The site on this target, a PH domain-containing protein from Oceanospirillales, posed a problem of mixed chemistry. Its strands exposed aromatic and methionine side chains right beside charged ones, and the surrounding loops carried many acids and several bases. A binder had to cover the nonpolar surface without leaving nearby charges buried and unpaired.

Target sequence: MMSDETTRHPDIEIYIKSRSLEQILAWLEQLSESLQAVETAGSTHHLSCIIKGQTIPVMIHERALGKAWTSLWFRSDATPWERDLDCAEEASRALDTQVRCIVSGWEDGDDPDEWWRIENGNTEKISWRTE

Starting binder, a 94-residue minibinder: MKNLTKKQKEVLEKIKELLEKGEIKEAVKLAVEYAFKNIEDSEFVAEIGKLFSNHLNKRFQRLGRMNLTPEQLAFEAMKTLRRYAYYHGIEYKV

Here is the predicted structure of the unmutated complex.
């Protein structure tokens, strides 16, 4: 089995600290040829964006992990990023805030509490219990 | 009280049966395909995820221990199942 670190991710998911839905949407509009809101249910927003000709379903969960964190999930492998970490680094720069994404937890023996933390151009592994 | 359709209940029973028989790849394939087709139905997708809580790996076991809303659990379950399928070479329809 190949490790998560060396294989293109089948989707992209990041957690963004202390930024409003509007700020995140503005960044997504910058990235996209088109961004369309599809449906909102409470704190969950379903969108569709087009990036480099590819239609990508997107979900945003406001306050996904307490009040501080909004999750952003691109539900396709057609994104411009190879890994969650690549997207997280870009988002952290663009939104000028801390972003986190999962390191592993997909194989036996992997630690599901191991995360990447990206802030101020620094990337480091941390232990983060999200339950 | 869960408001699942008869068809959704049948799908859950099929996945559960596959897991009990040790047919892990087929169970995951079916789970991902139905979760993908029904992503807006958080209650159904959350129930799919719960079936795996005592199976597979530590990430699925965490799903069973977490006190999540159906919406949150559906989100975590879909992500976990999709990535598990990817890393274990399990093919499914998008």
């Amino acid at each position: 089995m190949m490790s998560d670190e060396t294989t293109r991710h089948p989707d992209i998911e990041i957690y963004i600290k202390s930024r409003s839905l509007e700020q995140i949407l503005a960044w997504l509009e910058q990235l996209s040829e088109s961004l369309q809101a599809v449906e909102t249910a409470g704190s969950t927003h379903h969108l569709s964006c087009i990036i480099k000709g590819q239609t990508i379903p997107v979900m945003i969960h406001e306050r996904a992990l307490g009040k501080a964190w909004t999750s952003l999930w691109f539900r396709s492998d057609a994104t411009p990023w190879e890994r969650d970490l690549d997207c997280a680094e870009e988002a952290s720069r663009a939104l000028d805030t801390q972003v986190r994404c999962i390191v592993s937890g997909w194989e036996d023996g992997d630690d599901p509490d191991e995360w990447w933390r990206i802030e101020n151009g620094n990337t480091e592994k941390i232990s983060w219990r999200t339950e | 009280m869960k408001n699942l359709t008869k068809k959704q209940k049948e799908v859950l029973e099929k996945i559960k049966e596959l897991l009990e028989k040790g047919e892990i790849k087929e169970a995951v394939k079916l789970a991902v395909e139905y979760a993908f087709k029904n992503i807006e139905d958080s209650e159904f997708v959350a129930e799919i995820g719960k079936l795996f809580s005592n199976h597979l790996n530590k990430r699925f076991q965490r799903l069973g221990r977490m006190n999540l809303t159906p919406e949150q659990l559906a989100f975590e379950a879909m992500k976990t199942l999709r990535r598990y399928a990817y890393y274990h070479g399990i093919e499914y329809k998008v």

All structures and binding outcomes here were predictions from a modelled interface, not measurements.

Trial 1 made the substitution F75R in helix 5 of the binder, where the phenylalanine had rested against M59, H61, S71 and W73 on the target's strands. The variant ranked about the same as the starting design and was not kept. The arginine still lay against target M59 and W73, and it formed a salt bridge with E13 and a hydrogen bond to S71, while binder K79 lost its hydrogen bond to target Y15. The new polar contacts may have roughly repaid what was given up.

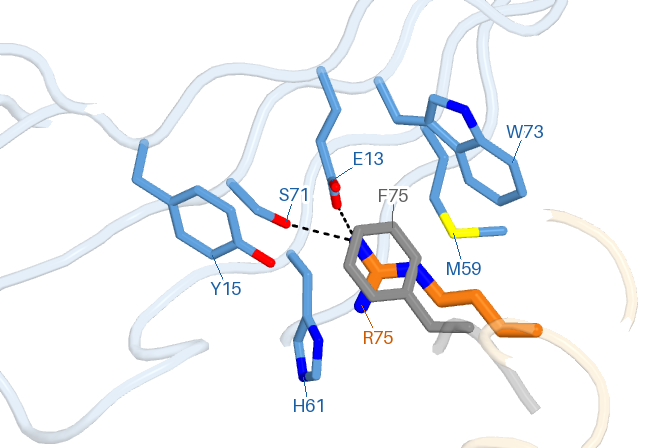
Binder F75R, with the old side chain in gray, the new one in orange and target residues, including E13, M59, S71 and W73, in blue. Throughout, dashed lines are the polar contacts of just the one model drawn; some don't hold up in repeat predictions, and the text doesn't count them.

Trial 2 combined R59Y and R62Y in helix 4. Binder R59 had lain along target I102, G105, W106 and P112, hydrogen bonding to that loop's backbone, and binder R62 had paired with target D113 and E131 and bonded to P112 and T130. The double substitution ranked worse. It could not be placed reliably on the target. Tyrosine has neither arginine's charge nor its spread of hydrogen bond donors, a plausible handicap among acids and backbone carbonyls, though the two positions were not tested separately.

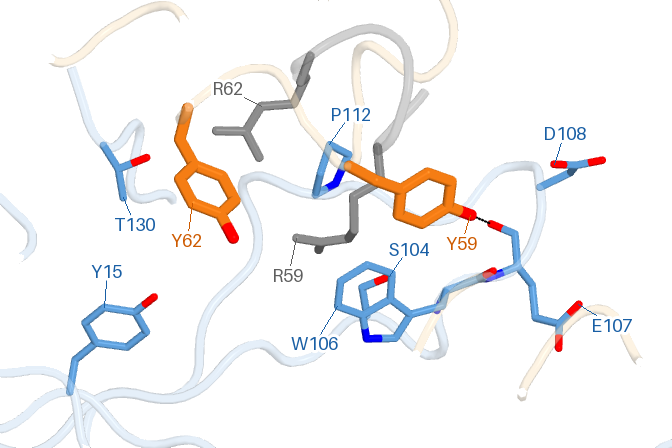
Binder R59Y and R62Y, with target residues including S104, W106, P112 and T130.

In trial 3, F75R was joined by Y87H, farther along helix 5. Binder F75 had covered the patch around target M59 and W73, and Y87 had touched target W106 and hydrogen bonded to D4. The pair was predicted to weaken binding, and no dependable pose emerged. Since F75R alone had been neutral, suspicion fell on Y87H or on the combination. The smaller, more polar histidine may have made a poorer neighbour for the target's tryptophan.

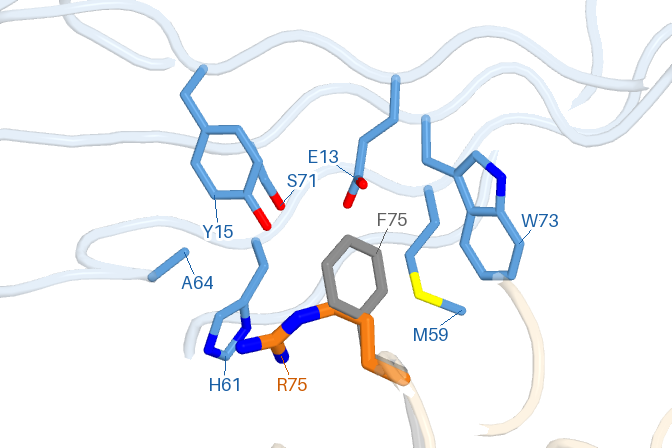
Binder F75R in trial 3, shown with target E13, M59, H61 and W73.

Trial 4 introduced F75W and K79F, a helical turn apart. Binder F75 had sat on the target's strands, while K79 had leaned on target W73, paired with E13 and hydrogen bonded to Y15. The ranking was essentially unchanged, so neither was retained. The tryptophan covered target M59, H61, A64 and W73, and the phenylalanine met E13, I102 and W106. Added nonpolar contact perhaps offset the loss of the lysine's polar bonds and of some helix 4 contacts.

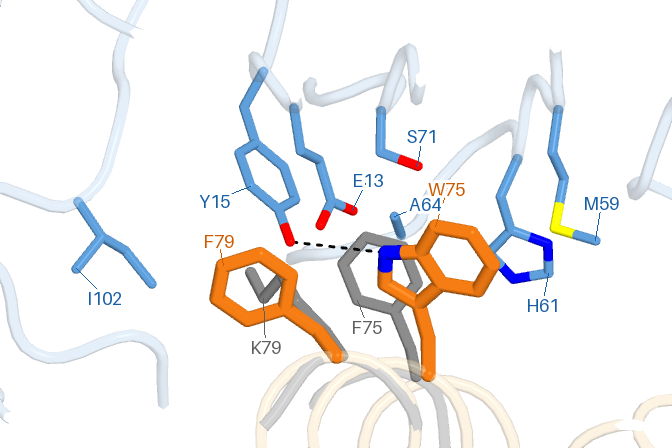
Binder F75W and K79F near target E13, M59, H61 and I102, with the old binder laid onto the new pose.

Trial 5 tested R83L in helix 5. The arginine had formed salt bridges with target D11 and D84, bonded to the D11 backbone and touched P10 and W106. The result was a large predicted loss. The variant had no trustworthy pose, but leucine can supply only nonpolar contact, so the likely cause was that these target acids had lost their positive partner.

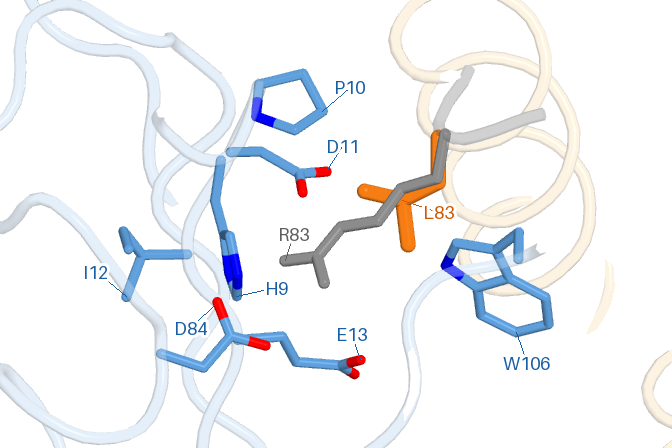
Binder R83L among target P10, D11, E13, D84 and W106.

Trial 6, F75V, put a small branched side chain in place of the ring that had covered target M59, H61, S71 and W73. It ranked level with the starting design and was not adopted. Valine still reached M59, H61 and W73, which suggested that modest nonpolar cover was enough for this patch.

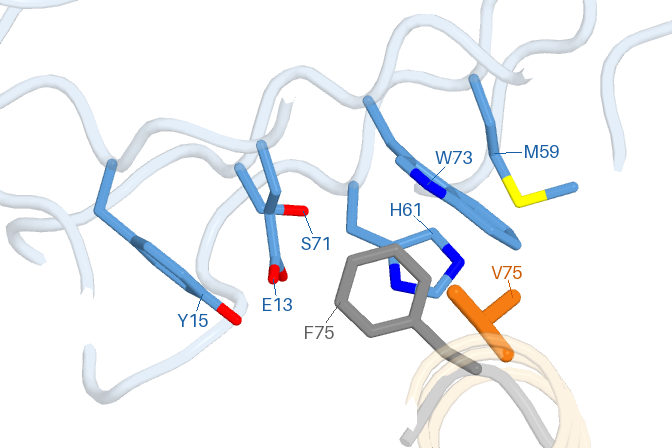
Binder F75V facing target M59, H61, S71 and W73.

Trial 7 added a hydroxyl to the same ring over target M59 and W73, through F75Y. Predicted binding hardly moved, and phenylalanine stayed. The tyrosine held on to M59 and W73 and hydrogen bonded to target H46, but no longer lay against H61 or S71. The position seemed to accept quite different side chains, all of which kept contact with the methionine and tryptophan.

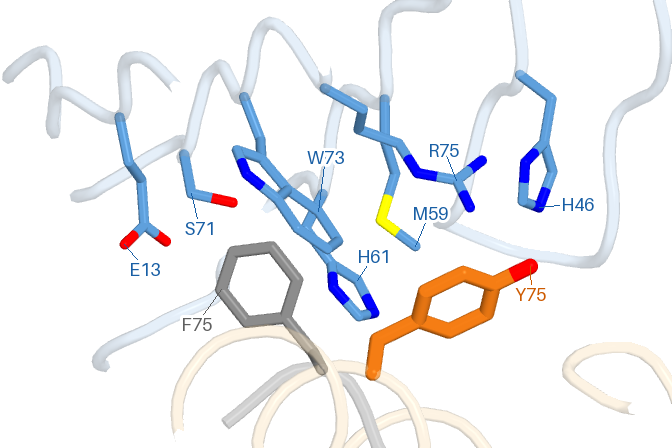
Binder F75Y, with target residues including H46, M59 and W73.

Trial 8 made E76I in helix 5, where the glutamate had hydrogen bonded to target Y15 while sitting close to the like charge of target E13. This ranked neither higher nor lower to any real degree and was set aside. Isoleucine found no lasting contact, and binder R62 lost its hydrogen bonds to target P112 and T130. Relief from charge repulsion may have balanced the lost bonds.

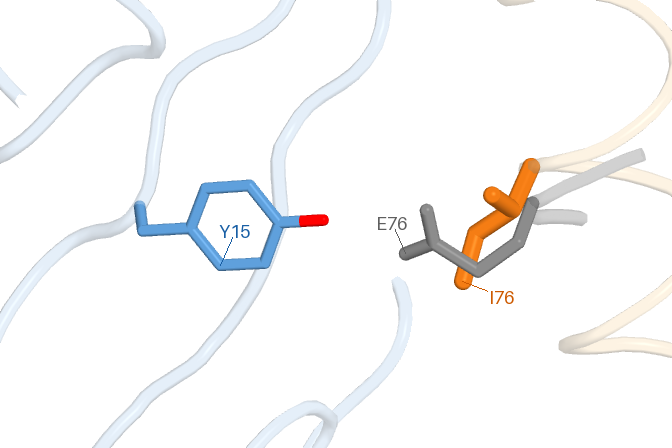
Binder E76I beside target Y15.

In trial 9 the substitution was Y86E, toward the end of helix 5. The tyrosine had rested on target T7 and P10 and hydrogen bonded to the backbone of R8. The variant ranked far lower, and its position on the target was uncertain. Aromatic rings stack well against proline, and glutamate probably gave up that fit while bringing negative charge toward a loop that already carried target D11.

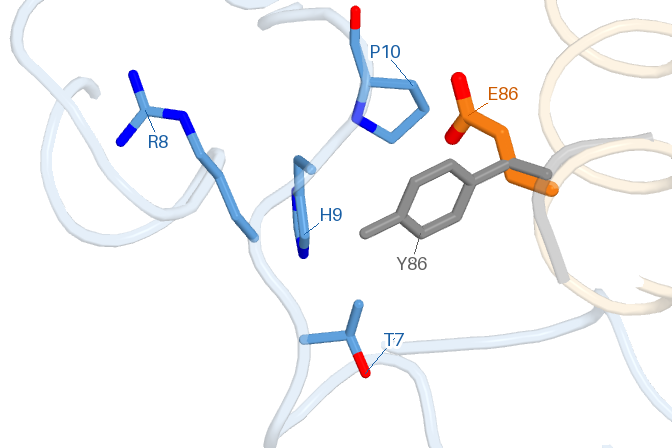
Binder Y86E near target T7, R8, H9 and P10, with the variant laid onto the earlier design's pose.

Trial 10 made I39E in a binder loop, where the isoleucine had touched target M59 and R75. This substitution was predicted to strengthen binding greatly, and the variant became the best design so far. The glutamate formed a salt bridge with target R75. Elsewhere, binder R65 gained a salt bridge with target D113, and binder R83 settled against target D11 and E13. A carboxylate presumably suited the target's arginine better than a hydrocarbon had, and the distant changes hinted that the whole binder sat a little differently.

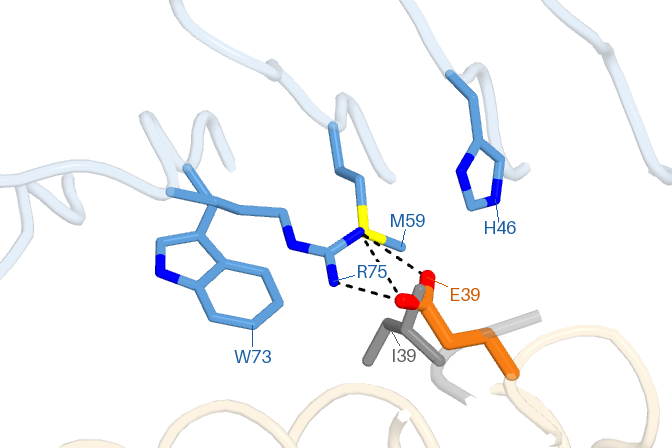
Binder I39E with target H46, M59, W73 and R75.

Trial 11 added R82V to the design carrying I39E. From helix 5, the arginine had paired with target D11 and hydrogen bonded to the backbone of P10. The variant ranked lower than the best design so far. Valine touched target W73 but could make neither polar bond, and the new nonpolar contact apparently did not compensate.

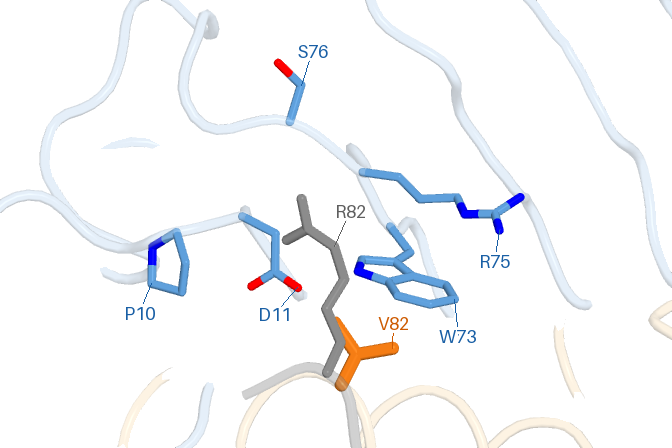
Binder R82V near target P10, D11, W73 and R75.

Trial 12, Y87F, removed the hydroxyl from a binder ring that now lay against target P10 and W106. There was no clear predicted gain or loss, so tyrosine remained. Phenylalanine preserved both contacts and also reached target D4 and T7. Taken with the earlier histidine variant, this suggested that the six-membered ring was the useful part and the hydroxyl dispensable.

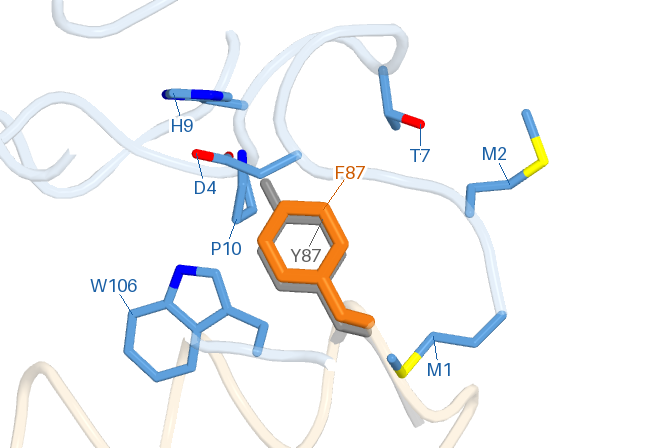
Binder Y87F, with target residues including D4, T7, P10 and W106.

Trial 13 placed F36P in helix 2, whose phenylalanine had leaned on target W73 and R75. A predicted loss followed. Proline made no stable contact with the target, and binder R82 lost its bond to the backbone of target P10 and came near the like charge of target R75. Removing the ring could account for this, as could distortion of the helix, since proline lacks a backbone amide hydrogen.

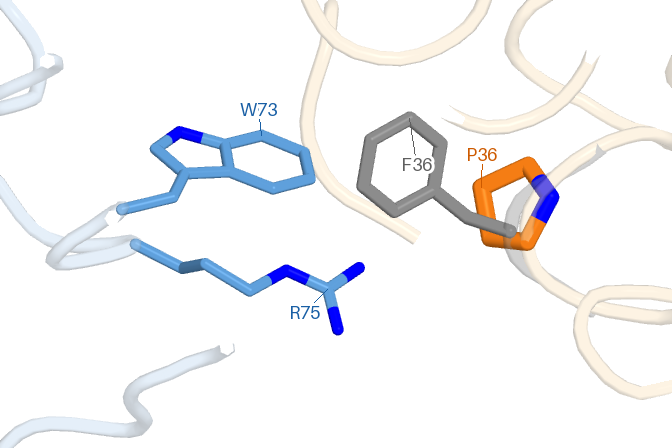
Binder F36P beside target W73 and R75.

Trial 14 made E76L, replacing the helix 5 glutamate that hydrogen bonded to target Y15. It ranked far worse. Leucine only grazed Y15, and salt bridges disappeared between binder R65 and target D113 and between binder R83 and target E13. The missing Y15 bond was unlikely to be the whole cause, because E76I had removed it without penalty. Side-chain shape or a different seating after I39E might have mattered, but the contacts did not settle which.

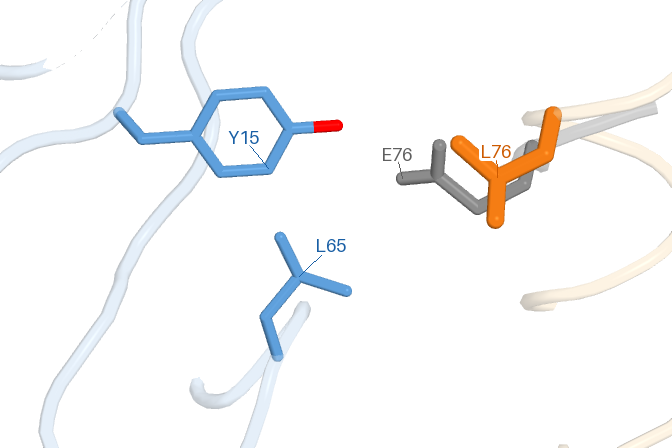
Binder E76L with target Y15 and L65.

Trial 15 paired E40F and L68D, at binder loop positions where neither original residue had steadily touched the target. Together they ranked higher, and both joined I39E in the best design so far. The phenylalanine lay against the target's own E39 and H46, while the aspartate remained out of contact. Binder Q72 exchanged a hydrogen bond to the backbone of target R63 for one to H61, and binder E71 lost its bond to target T44. The ring's extra cover was the more visible explanation, but aspartate could have influenced its own loop, and neither substitution was tested alone.

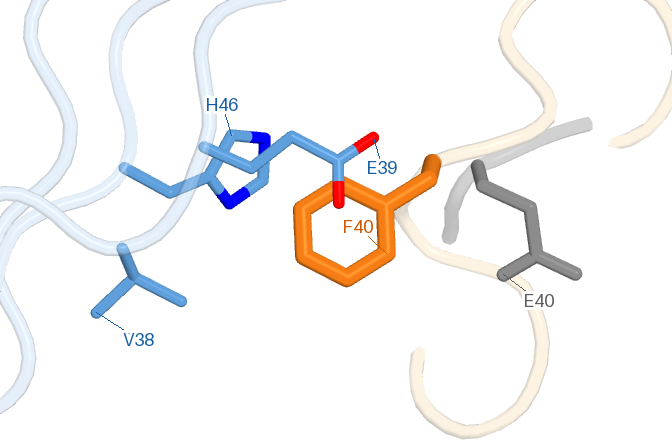
Binder E40F near target V38, E39 and H46.

Trial 16 tested Y86M, at a binder tyrosine whose contact in this design was target P10. The substitution was predicted to weaken binding sharply. Methionine still touched P10, so the local contacts did not explain the size of the loss. Farther off, binder Q72 lost its hold on target H61 and A64, and binder K79 its hydrogen bond to target S71. Considered alongside Y86E, the result suggested that a flat, rigid ring here helped to position helix 5.

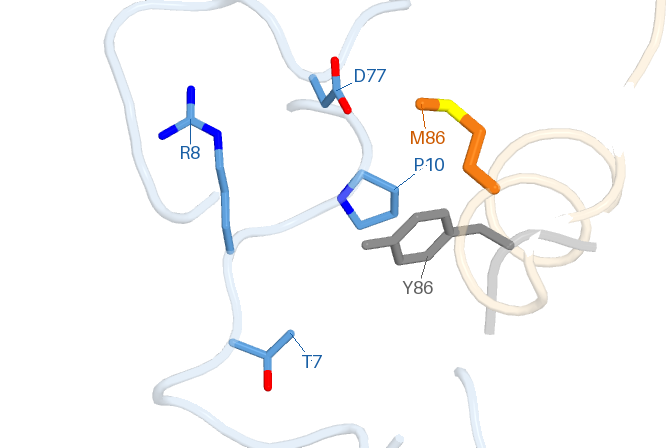
Binder Y86M among target T7, R8, P10 and D77.

In trial 17, K79R exchanged one positive side chain for another in helix 5. The lysine had lain against target W73, paired with E13 and hydrogen bonded to Y15 and S71. The design ranked much lower. Arginine kept the E13, Y15 and W73 contacts and reached target W106, but the S71 bond was gone, and binder M78 came away from target M59. Bulk alone seemed a poor explanation, since phenylalanine had been tolerated here alongside F75W. The broad guanidinium group may have fitted this design's polar network less well than lysine's compact tip.

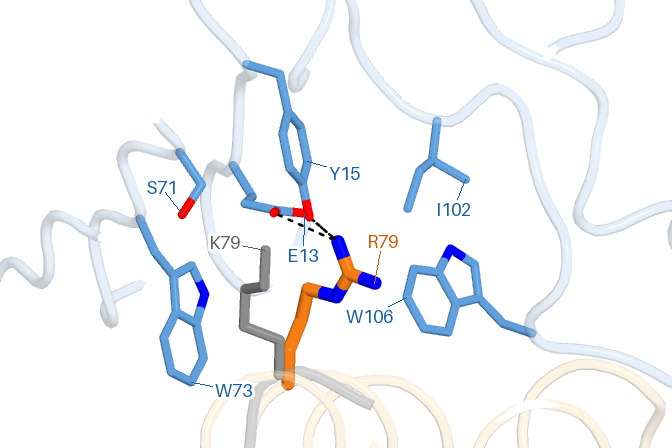
Binder K79R, with target residues including E13, Y15, S71, W73 and W106.

Trial 18 made T69D in the binder loop before helix 5, where threonine had had no regular partner on the target. The outcome was a predicted gain, and the substitution was carried into the best design so far. The aspartate formed a salt bridge with target K67. Nearby, binder E71 came against target G42 and binder Q72 against target L65, although Q72 lost its bond to target H61 and binder R65 its pairing with target E131. As with I39E, the likely benefit was an acid placed opposite a basic target side chain.

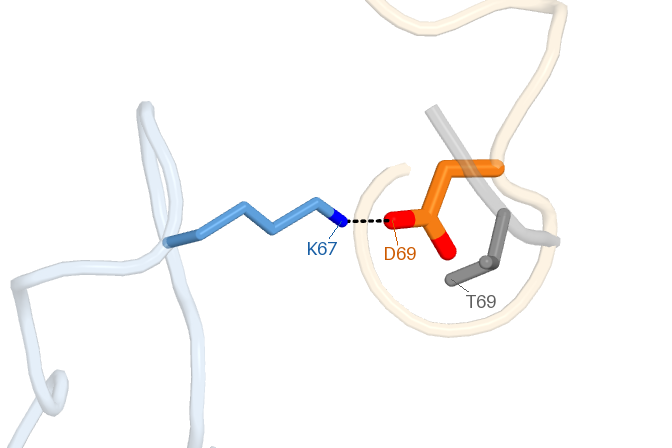
Binder T69D beside target K67.

Trial 19 combined F40W and R83F. The binder's loop phenylalanine had covered target E39 and H46, and its helix 5 arginine had touched target W106 and formed salt bridges with D11, E13 and D84. The pair ranked far worse and was dropped. No reliable pose was obtained. Removing the positive charge from that acidic cluster was the probable cause, in keeping with R83L, though a cost from the larger ring at position 40 could not be excluded.

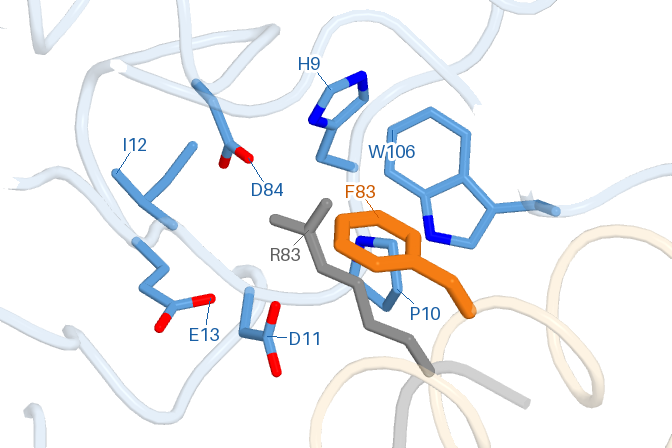
Binder R83F among target D11, E13, D84 and W106.

The overall best was the design from trial 18, which carried I39E, E40F, L68D and T69D. It ranked far better than the start, and its interface was predicted with confidence.

Final sequence: MKNLTKKQKEVLEKIKELLEKGEIKEAVKLAVEYAFKNEFDSEFVAEIGKLFSNHLNKRFQRLGRMNDDPEQLAFEAMKTLRRYAYYHGIEYKV

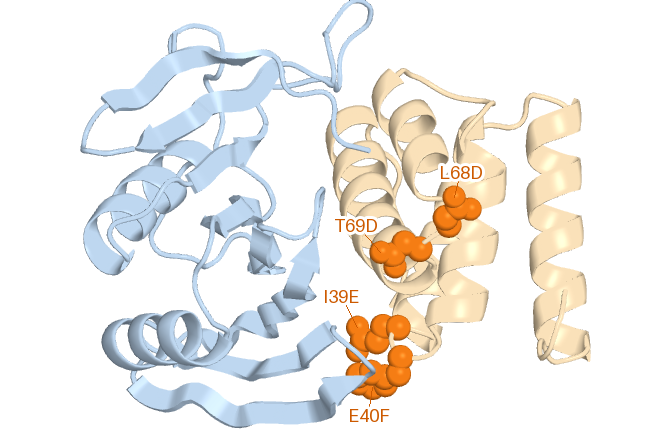
The whole final complex, with the target in pale blue, the binder in pale orange and the side chains that differ from the start as orange spheres.

The predictions favored a binder whose helix 5 presented positive side chains to the target's acids: R83 to D11, E13 and D84, R82 to D11, and K79 to E13, with lysine preferred over arginine at 79. They also favored keeping the helix 4 arginines R59 and R62, tested only as a pair, by the target loop around P112. Aromatic rings appeared to support this core, with binder F36 on target W73, binder Y86 on target P10, and either tyrosine or phenylalanine at 87 on target P10 and W106. Binder position 75 was permissive despite its broad contact, accepting arginine, valine or tyrosine against target M59 and W73.

The predicted gains all came from the binder's loops: acids at 39 and 69, opposite target R75 and K67, and a phenylalanine at 40 by target H46, introduced together with aspartate at 68. The predictions argued against nonpolar replacements for binder R82 or R83, loss of the ring at 86, proline at 36 and leucine at 76. On the whole they favored preserving the charged and aromatic core while giving the surrounding loops side chains complementary to the target residues within their reach.